# Changes to a minibinder against a bacterial nucleotidyltransferase domain-containing protein

The target was a bacterial nucleotidyltransferase domain-containing protein.

Target sequence: MSELGTQLEHRLREALVGGPSLRLAILFGSAAAGTLRASSDVDLAIVPVDPDLPLKDELALQARLEQIVGRTVDLVRLDHASTLLRWQVASKGRVLLAEPATERVRFLAQAASDYGDFAPALEQASRRFARRLARPDASSRPKGPGTTP

Starting binder: MNPLFRMFDMVKDWFSKEDADNIFEFITLMDVAVRKLKKGRLTKKQIEQLKEMLNDQLKKIAVRKKKYKDNENVLFFLDVLEEFAKHMLRKLN

This is the structural model for those sequences.
Amino acid sequence: MSELGTQLEHRLREALVGGPSLRLAILFGSAAAGTLRASSDVDLAIVPVDPDLPLKDELALQARLEQIVGRTVDLVRLDHASTLLRWQVASKGRVLLAEPATERVRFLAQAASDYGDFAPALEQASRRFARRLARPDASSRPKGPGTTP
Amino acid sequence: MNPLFRMFDMVKDWFSKEDADNIFEFITLMDVAVRKLKKGRLTKKQIEQLKEMLNDQLKKIAVRKKKYKDNENVLFFLDVLEEFAKHMLRKLN
């Protein structure tokens, strides 16, 4: 973890203590991958204890996080997110907070299970798309079948 | 930076502490809300809550226009804030 990433995680954890009660907070995107640039937004996913958290409190949390970390934070409600996004966050994210501690495992299991219901169709479509991109019109090679004008 | 913050800074010392704190909070929350809206991060229920926040601020602006009626710079700022809130409501409907 880079020095920037370590300082970022520490500041985020401190900021989260003063906000609404959360079951999960997970850093994802470029900050979690260690590719954060100085101008990059910080991607943070949360699950509040109260699923009906008032919008005012969510906005205030995002503003507080931005003030403390000194850059734009994209605060995502993980409990409102798509199955694909939840799986990406579960598989590639860095958990900053889980209350109770077992919530981390519960989230990972649920995200994997939900994604498994979609994965065969998505993998099939992805392979078909990748095959189309690999045809000669995707490079400097001569045009072949399926090449558009 | 959101221009509302710069304009508010020019007039904030004329407001009571209570009014200044409320206006600053409103601008701060709206700055975040606009970015969430652009990214499609708000549910239908949250959009209704945003409309409520905007309407509540419009009521406060109307009261403040009477309270500060003798200060043309404050009134100009309040007109801008009102137009921002009304513009946001139009986009949400």

All structures and binding outcomes here were computed, not measured.

## Arg6 to Asn, Gln57 to Met and Ala62 to Glu

Binder Arg6 in helix 1 and Gln57 and Ala62 in helix 3 made no steady target contact. Introduced into the starting design, the three changes produced a predicted gain in binding. The new residues also stayed clear of the target, so contacts did not explain the gain. This variant became the parent for subsequent changes.

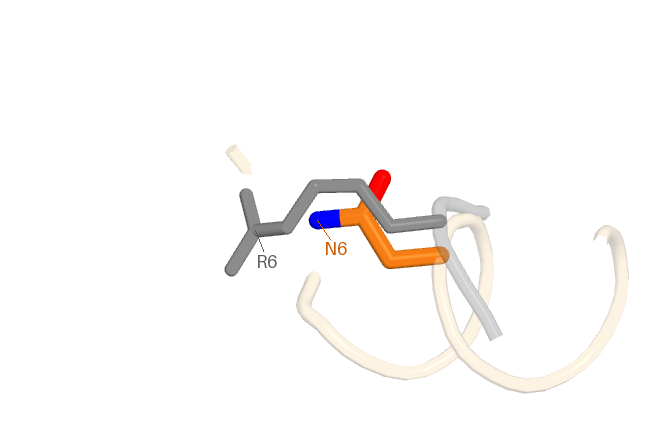
Arg6 to Asn, with the old side chain gray and the new one orange; target residues, blue when shown, are too distant to appear. Here and below, any dashes link polar atoms that lie close in one sampled model; the text goes by what most predictions agree on, which may be fewer bonds.

## Pro3 to Met and Lys59 to Glu

Neither binder Pro3 in helix 1 nor Lys59 in helix 3 engaged the target. The variant's modelled grip tightened, and both changes were kept. Neither new side chain made a lasting contact, although binder Leu50 settled against target Leu55. Any benefit was probably indirect.

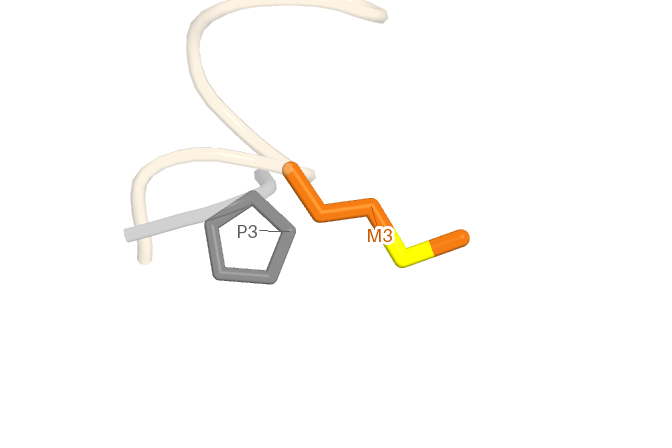
Pro3 to Met, with no target residue nearby.

## Lys86 to Glu

Binder Lys86, in helix 4, lay outside the interface. Predicted binding after the change was stronger, and Glu86 was carried forward. It formed no steady contact, and binder Leu50 slipped off target Leu55. Like both earlier variants, this one made the binder more negative, so overall charge may have mattered.

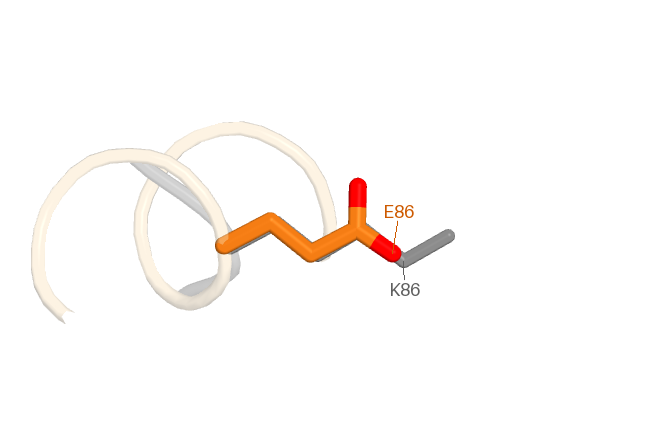
Lys86 to Glu, with no target residue in range.

## Lys36 to Tyr, Thr43 to Ser and Gln49 to Val

Binder Lys36, in helix 2, packed against target Glu58 and Leu59, formed a salt bridge with Glu58, and hydrogen-bonded to Gln62 and the Leu75 backbone. The binder's loop residue Thr43 rested on target His80, while Gln49 in helix 3 lay against target Leu55 and hydrogen-bonded to its backbone.

The changes left a far weaker predicted binder, with no reliable docking position, and were discarded. Tyrosine lacks lysine's charge and valine has no side-chain hydrogen bond to offer, so lost polar anchors were a plausible cause.

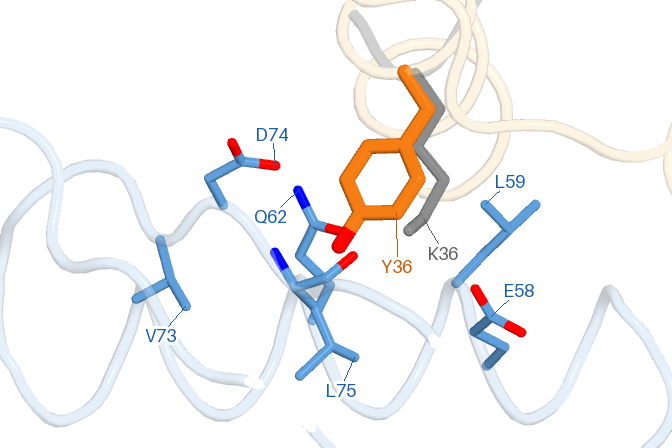
Lys36 to Tyr, overlaid on the parent's pose, near target Glu58, Leu59, Gln62 and Leu75.

## Gln46 to Ala

Binder Gln46, in helix 3, leaned on target Leu55 and hydrogen-bonded to Glu58. Introduced into the parent, alanine produced a large predicted loss in binding and was not kept. Ala46 still touched Leu55, but the hydrogen bond was gone. The position appeared to need a polar side chain long enough to reach Glu58.

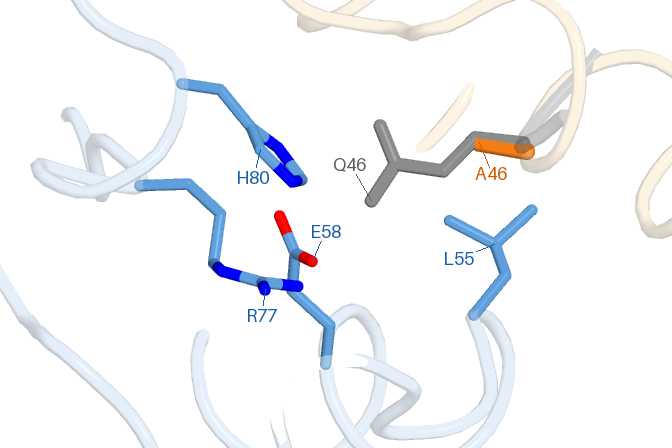
Gln46 to Ala, beside target Leu55, Glu58, Arg77 and His80.

## His87 to Tyr

Binder His87, in helix 4, had no regular partner on the target. The variant's computed grip neither tightened nor loosened appreciably, so the parent stood. Tyr87 likewise found no partner. Binder Leu50 regained target Leu55 without evident benefit, suggesting that this contact mattered little.

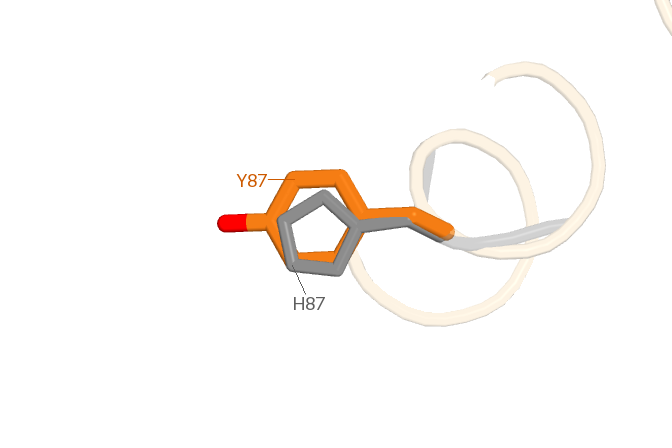
His87 to Tyr, with no target residue close by.

## Leu29 to Phe, Lys36 to His and Thr43 to Val

Binder Leu29, in helix 2, nestled against target Lys56, Leu59 and Ala60. Binder Lys36 held its polar network around target Glu58, and Thr43 met target His80. Predicted binding after these changes was much weaker, and they were dropped. The complex could not be modelled with confidence. Phenylalanine may have crowded the target helix, and the shorter, mostly neutral histidine probably could not stand in for lysine.

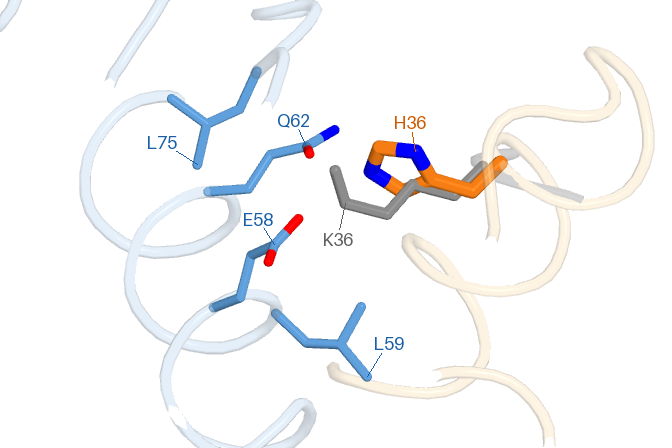
Lys36 to His, overlaid on the parent's pose, near target Glu58, Leu59, Gln62 and Leu75.

## Val32 to Leu and Arg41 to Gln

Binder Val32, in helix 2, sat against target Leu59, Gln62 and Ala63. The binder's loop residue Arg41 formed a salt bridge with target Asp74 and covered Val76. The pair left a much weaker binder in the prediction and was rejected.

Leu32 kept valine's partners, but Gln41 offered only a hydrogen bond to Asp74. Binder Ala33 lost target Leu59, Lys36 stopped packing against target Glu58, and Lys39 lost its salt bridge to target Asp41. Added bulk and lost charge could both have contributed.

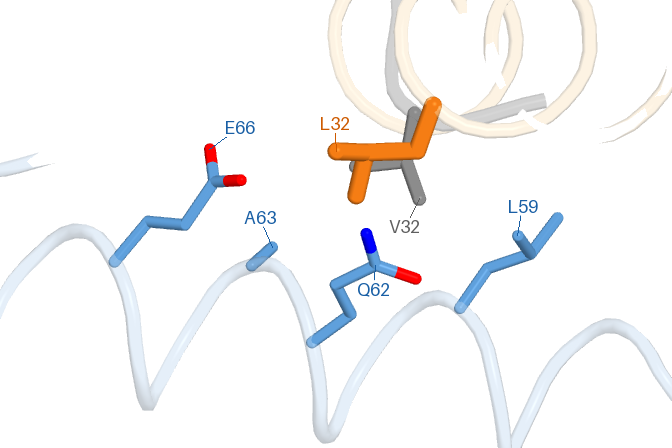
Val32 to Leu, facing target Leu59, Gln62, Ala63 and Glu66.

## Leu50 to Tyr

Binder Leu50, in helix 3, only grazed target Leu55. Introduced into the parent, tyrosine produced a predicted loss in binding, so leucine stayed. Tyr50 did pack against Leu55, and contacts alone did not explain the loss. The ring may have fitted poorly among the binder's own helices.

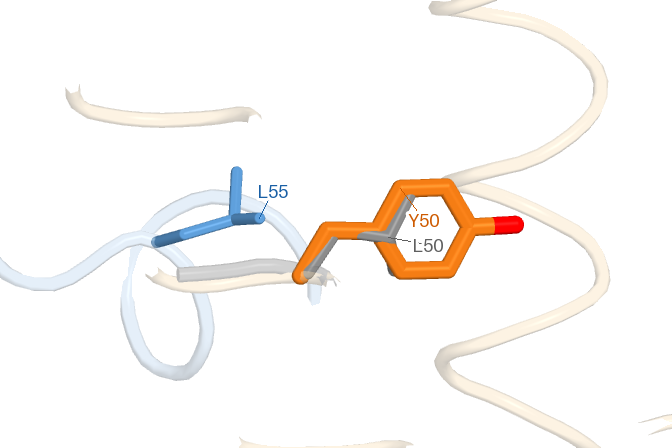
Leu50 to Tyr, next to target Leu55.

## Glu25 to Arg, Leu29 to Pro and Lys45 to Arg

Binder Glu25 in helix 2 and Lys45 in helix 3 formed salt bridges with target Lys56 and Asp52, respectively, while Leu29 packed around target Leu59. The variant's predicted grip loosened sharply, and it was set aside. No dependable pose emerged. Arg25 would have faced a like charge and proline tends to break helices, so either could have been responsible.

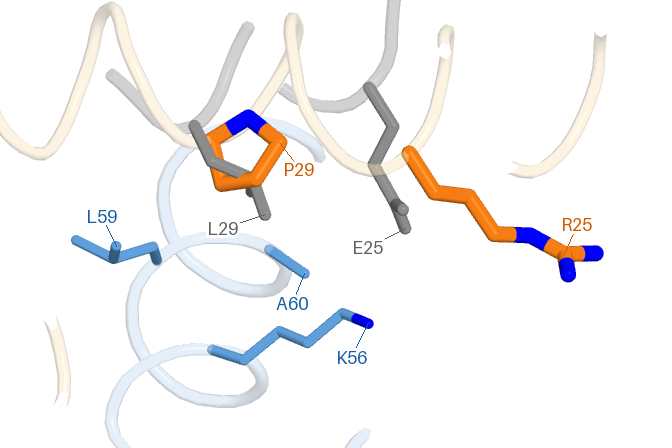
Leu29 to Pro and Glu25 to Arg, with target Lys56, Leu59 and Ala60.

## Val32 to Arg, Lys36 to Ile and Lys39 to Met

Along binder helix 2, Val32 fitted against the target helix, Lys36 paired with target Glu58, and Lys39 bridged to target Asp41 and Asp74. Computed binding after the changes was far weaker, and none was retained. The binder's placement became uncertain. Likely causes were a long, charged residue entering a snug site and the removal of lysines that had matched acidic partners.

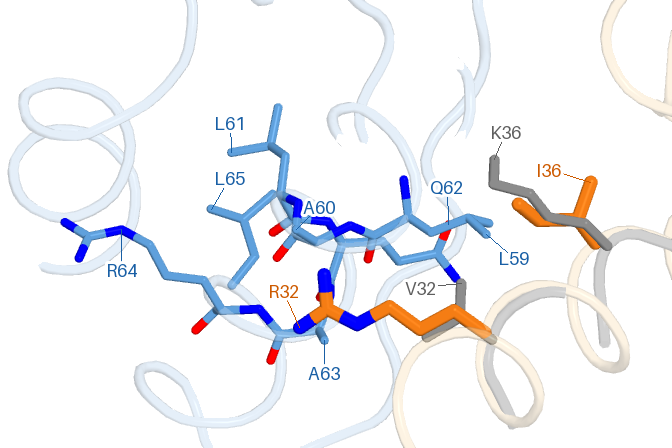
Lys36 to Ile and Val32 to Arg, overlaid on the parent's pose, along target Leu59 through Leu65.

## Leu29 to Met and Gln49 to Leu

Binder Leu29 contacted target Lys56, Leu59 and Ala60, and Gln49 hydrogen-bonded to the backbone of target Leu55. The changes left a far weaker predicted binder and were abandoned. Again no trustworthy pose was found. Leu49 could not supply glutamine's hydrogen bond, and flexible methionine may have fitted less well than leucine.

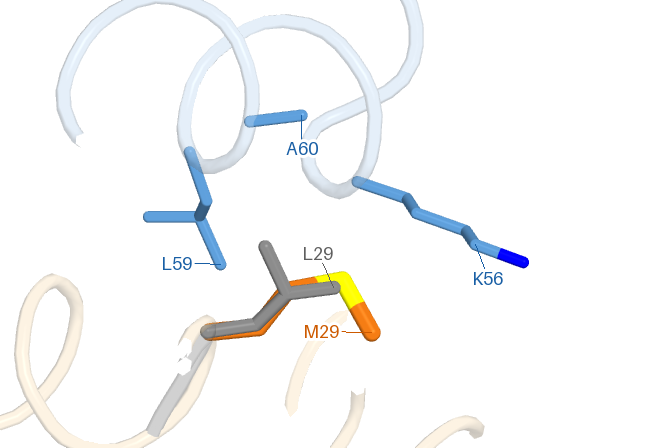
Leu29 to Met, overlaid on the parent's pose, by target Lys56, Leu59 and Ala60.

## Trp14 to Gln

Binder Trp14, in helix 1, had no steady contact with the target. Introduced into the parent, glutamine produced a predicted gain in binding, and this variant became the new parent. Gln14 also stayed off the target, leaving the gain unexplained by contacts.

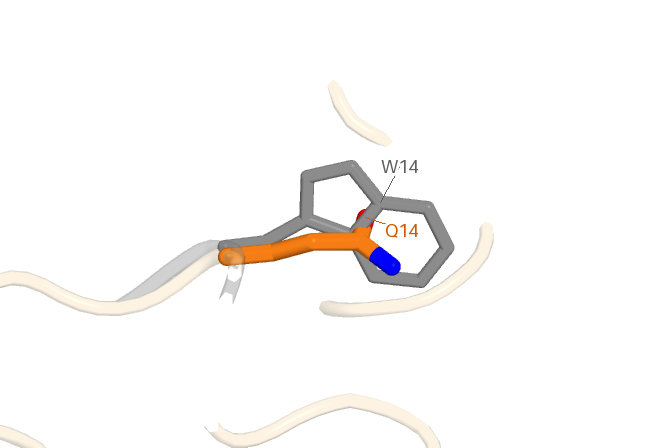
Trp14 to Gln, with no target residue near enough to draw.

## Val32 to Leu

Binder Val32, lodged against target Leu59, Gln62 and Ala63, was now changed alone. The variant's modelled grip loosened, so valine remained. Leu32 touched the same residues, but binder Leu29 lost target Ala60, and binder Ala33 and Met53 lost target Leu59. The larger side chain probably propped the helices apart, consistent with both earlier variants that enlarged this position.

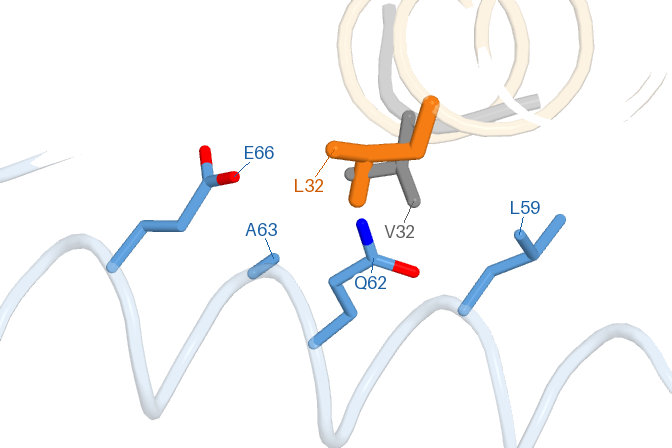
Val32 to Leu, against target Leu59, Gln62, Ala63 and Glu66.

## Leu29 to Ile, Thr43 to Gln and Gln49 to Asn

Binder Leu29 spanned target Lys56, Leu59 and Ala60, Thr43 touched target His80, and Gln49 bonded to the target's Leu55 backbone. Predicted binding after the changes was much weaker, and the parent was retained.

Ile29 reached only Leu59, a contact that binder Met53 lost. The shorter Asn49 touched Leu55 without the hydrogen bond. Gln43 added a hydrogen bond to His80, apparently too little to compensate.

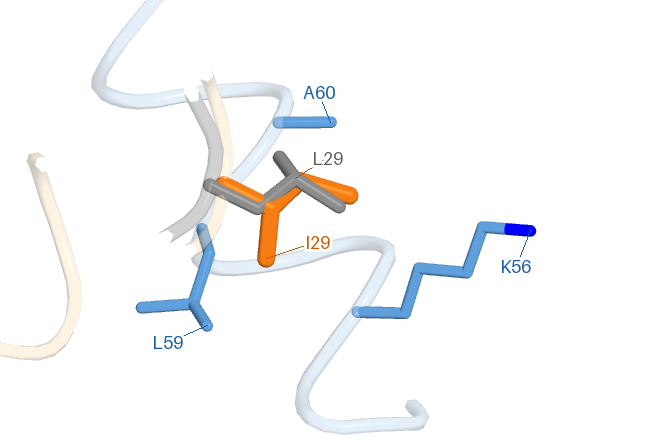
Leu29 to Ile, beside target Lys56, Leu59 and Ala60.

## Ala33 to Met

Binder Ala33, in helix 2, lay against target Leu59. Methionine left a far weaker binder by prediction and was not adopted. Met33 still touched Leu59 but gained no other partner. The contacts showed no clear cause, though the site probably had room only for a small side chain.

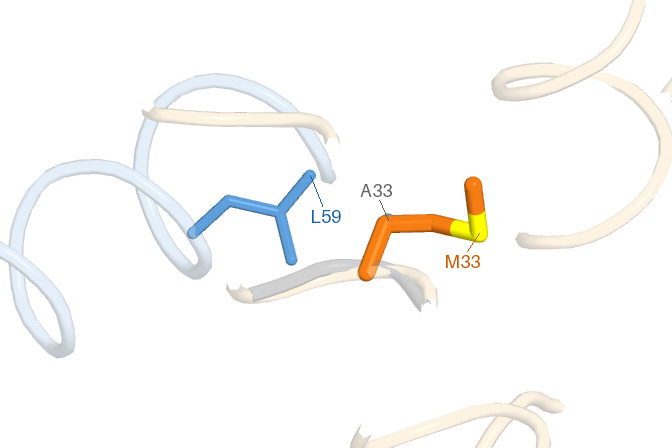
Ala33 to Met, next to target Leu59.

## The final design and what the target favored

The best design was the Trp14 to Gln variant, which also carried Met3, Asn6, Met57, Glu59, Glu62 and Glu86. Its predicted binding was far stronger than at the start, and its interface was modelled with confidence.

Final binder: MNMLFNMFDMVKDQFSKEDADNIFEFITLMDVAVRKLKKGRLTKKQIEQLKEMLNDMLEKIEVRKKKYKDNENVLFFLDVLEEFAEHMLRKLN

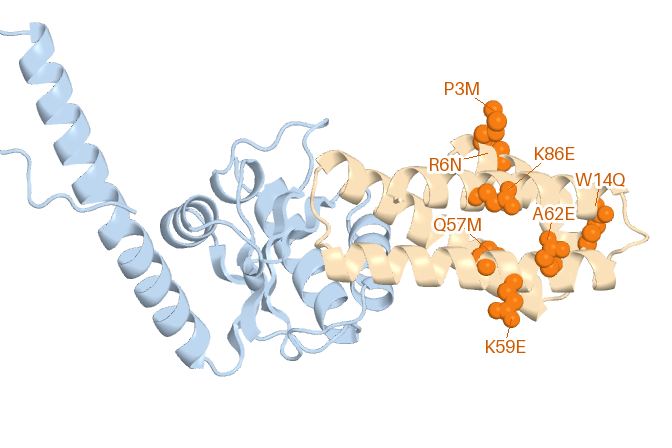
The final complex, with the target pale blue, the binder pale orange and the changed side chains as orange spheres.

The predictions favored keeping the original interface, since every gain came from outside it. At its center, binder Leu29, Val32, Ala33 and Met53 surrounded target Leu59. Compact nonpolar side chains suited positions 32 and 33, and every variant that replaced Leu29 fared much worse, though always with other changes present.

Around this core, the predictions favored glutamine's reach at binder positions 46 and 49, toward target Glu58 and the Leu55 backbone. Positive binder residues matched the target's acids: Arg35 with Glu66, Lys36 with Glu58, Lys39 with Asp41 and Asp74, Arg41 with Asp74, and Lys45 with Asp52. Binder Glu25 paired with target Lys56, and Thr43 rested on target His80. Among these polar positions, only Gln46 was tested alone, and Arg35 was never changed.

The predictions argued against adding bulk at binder positions 32, 33 and 50, shortening the interface glutamines, and removing or reversing paired charges.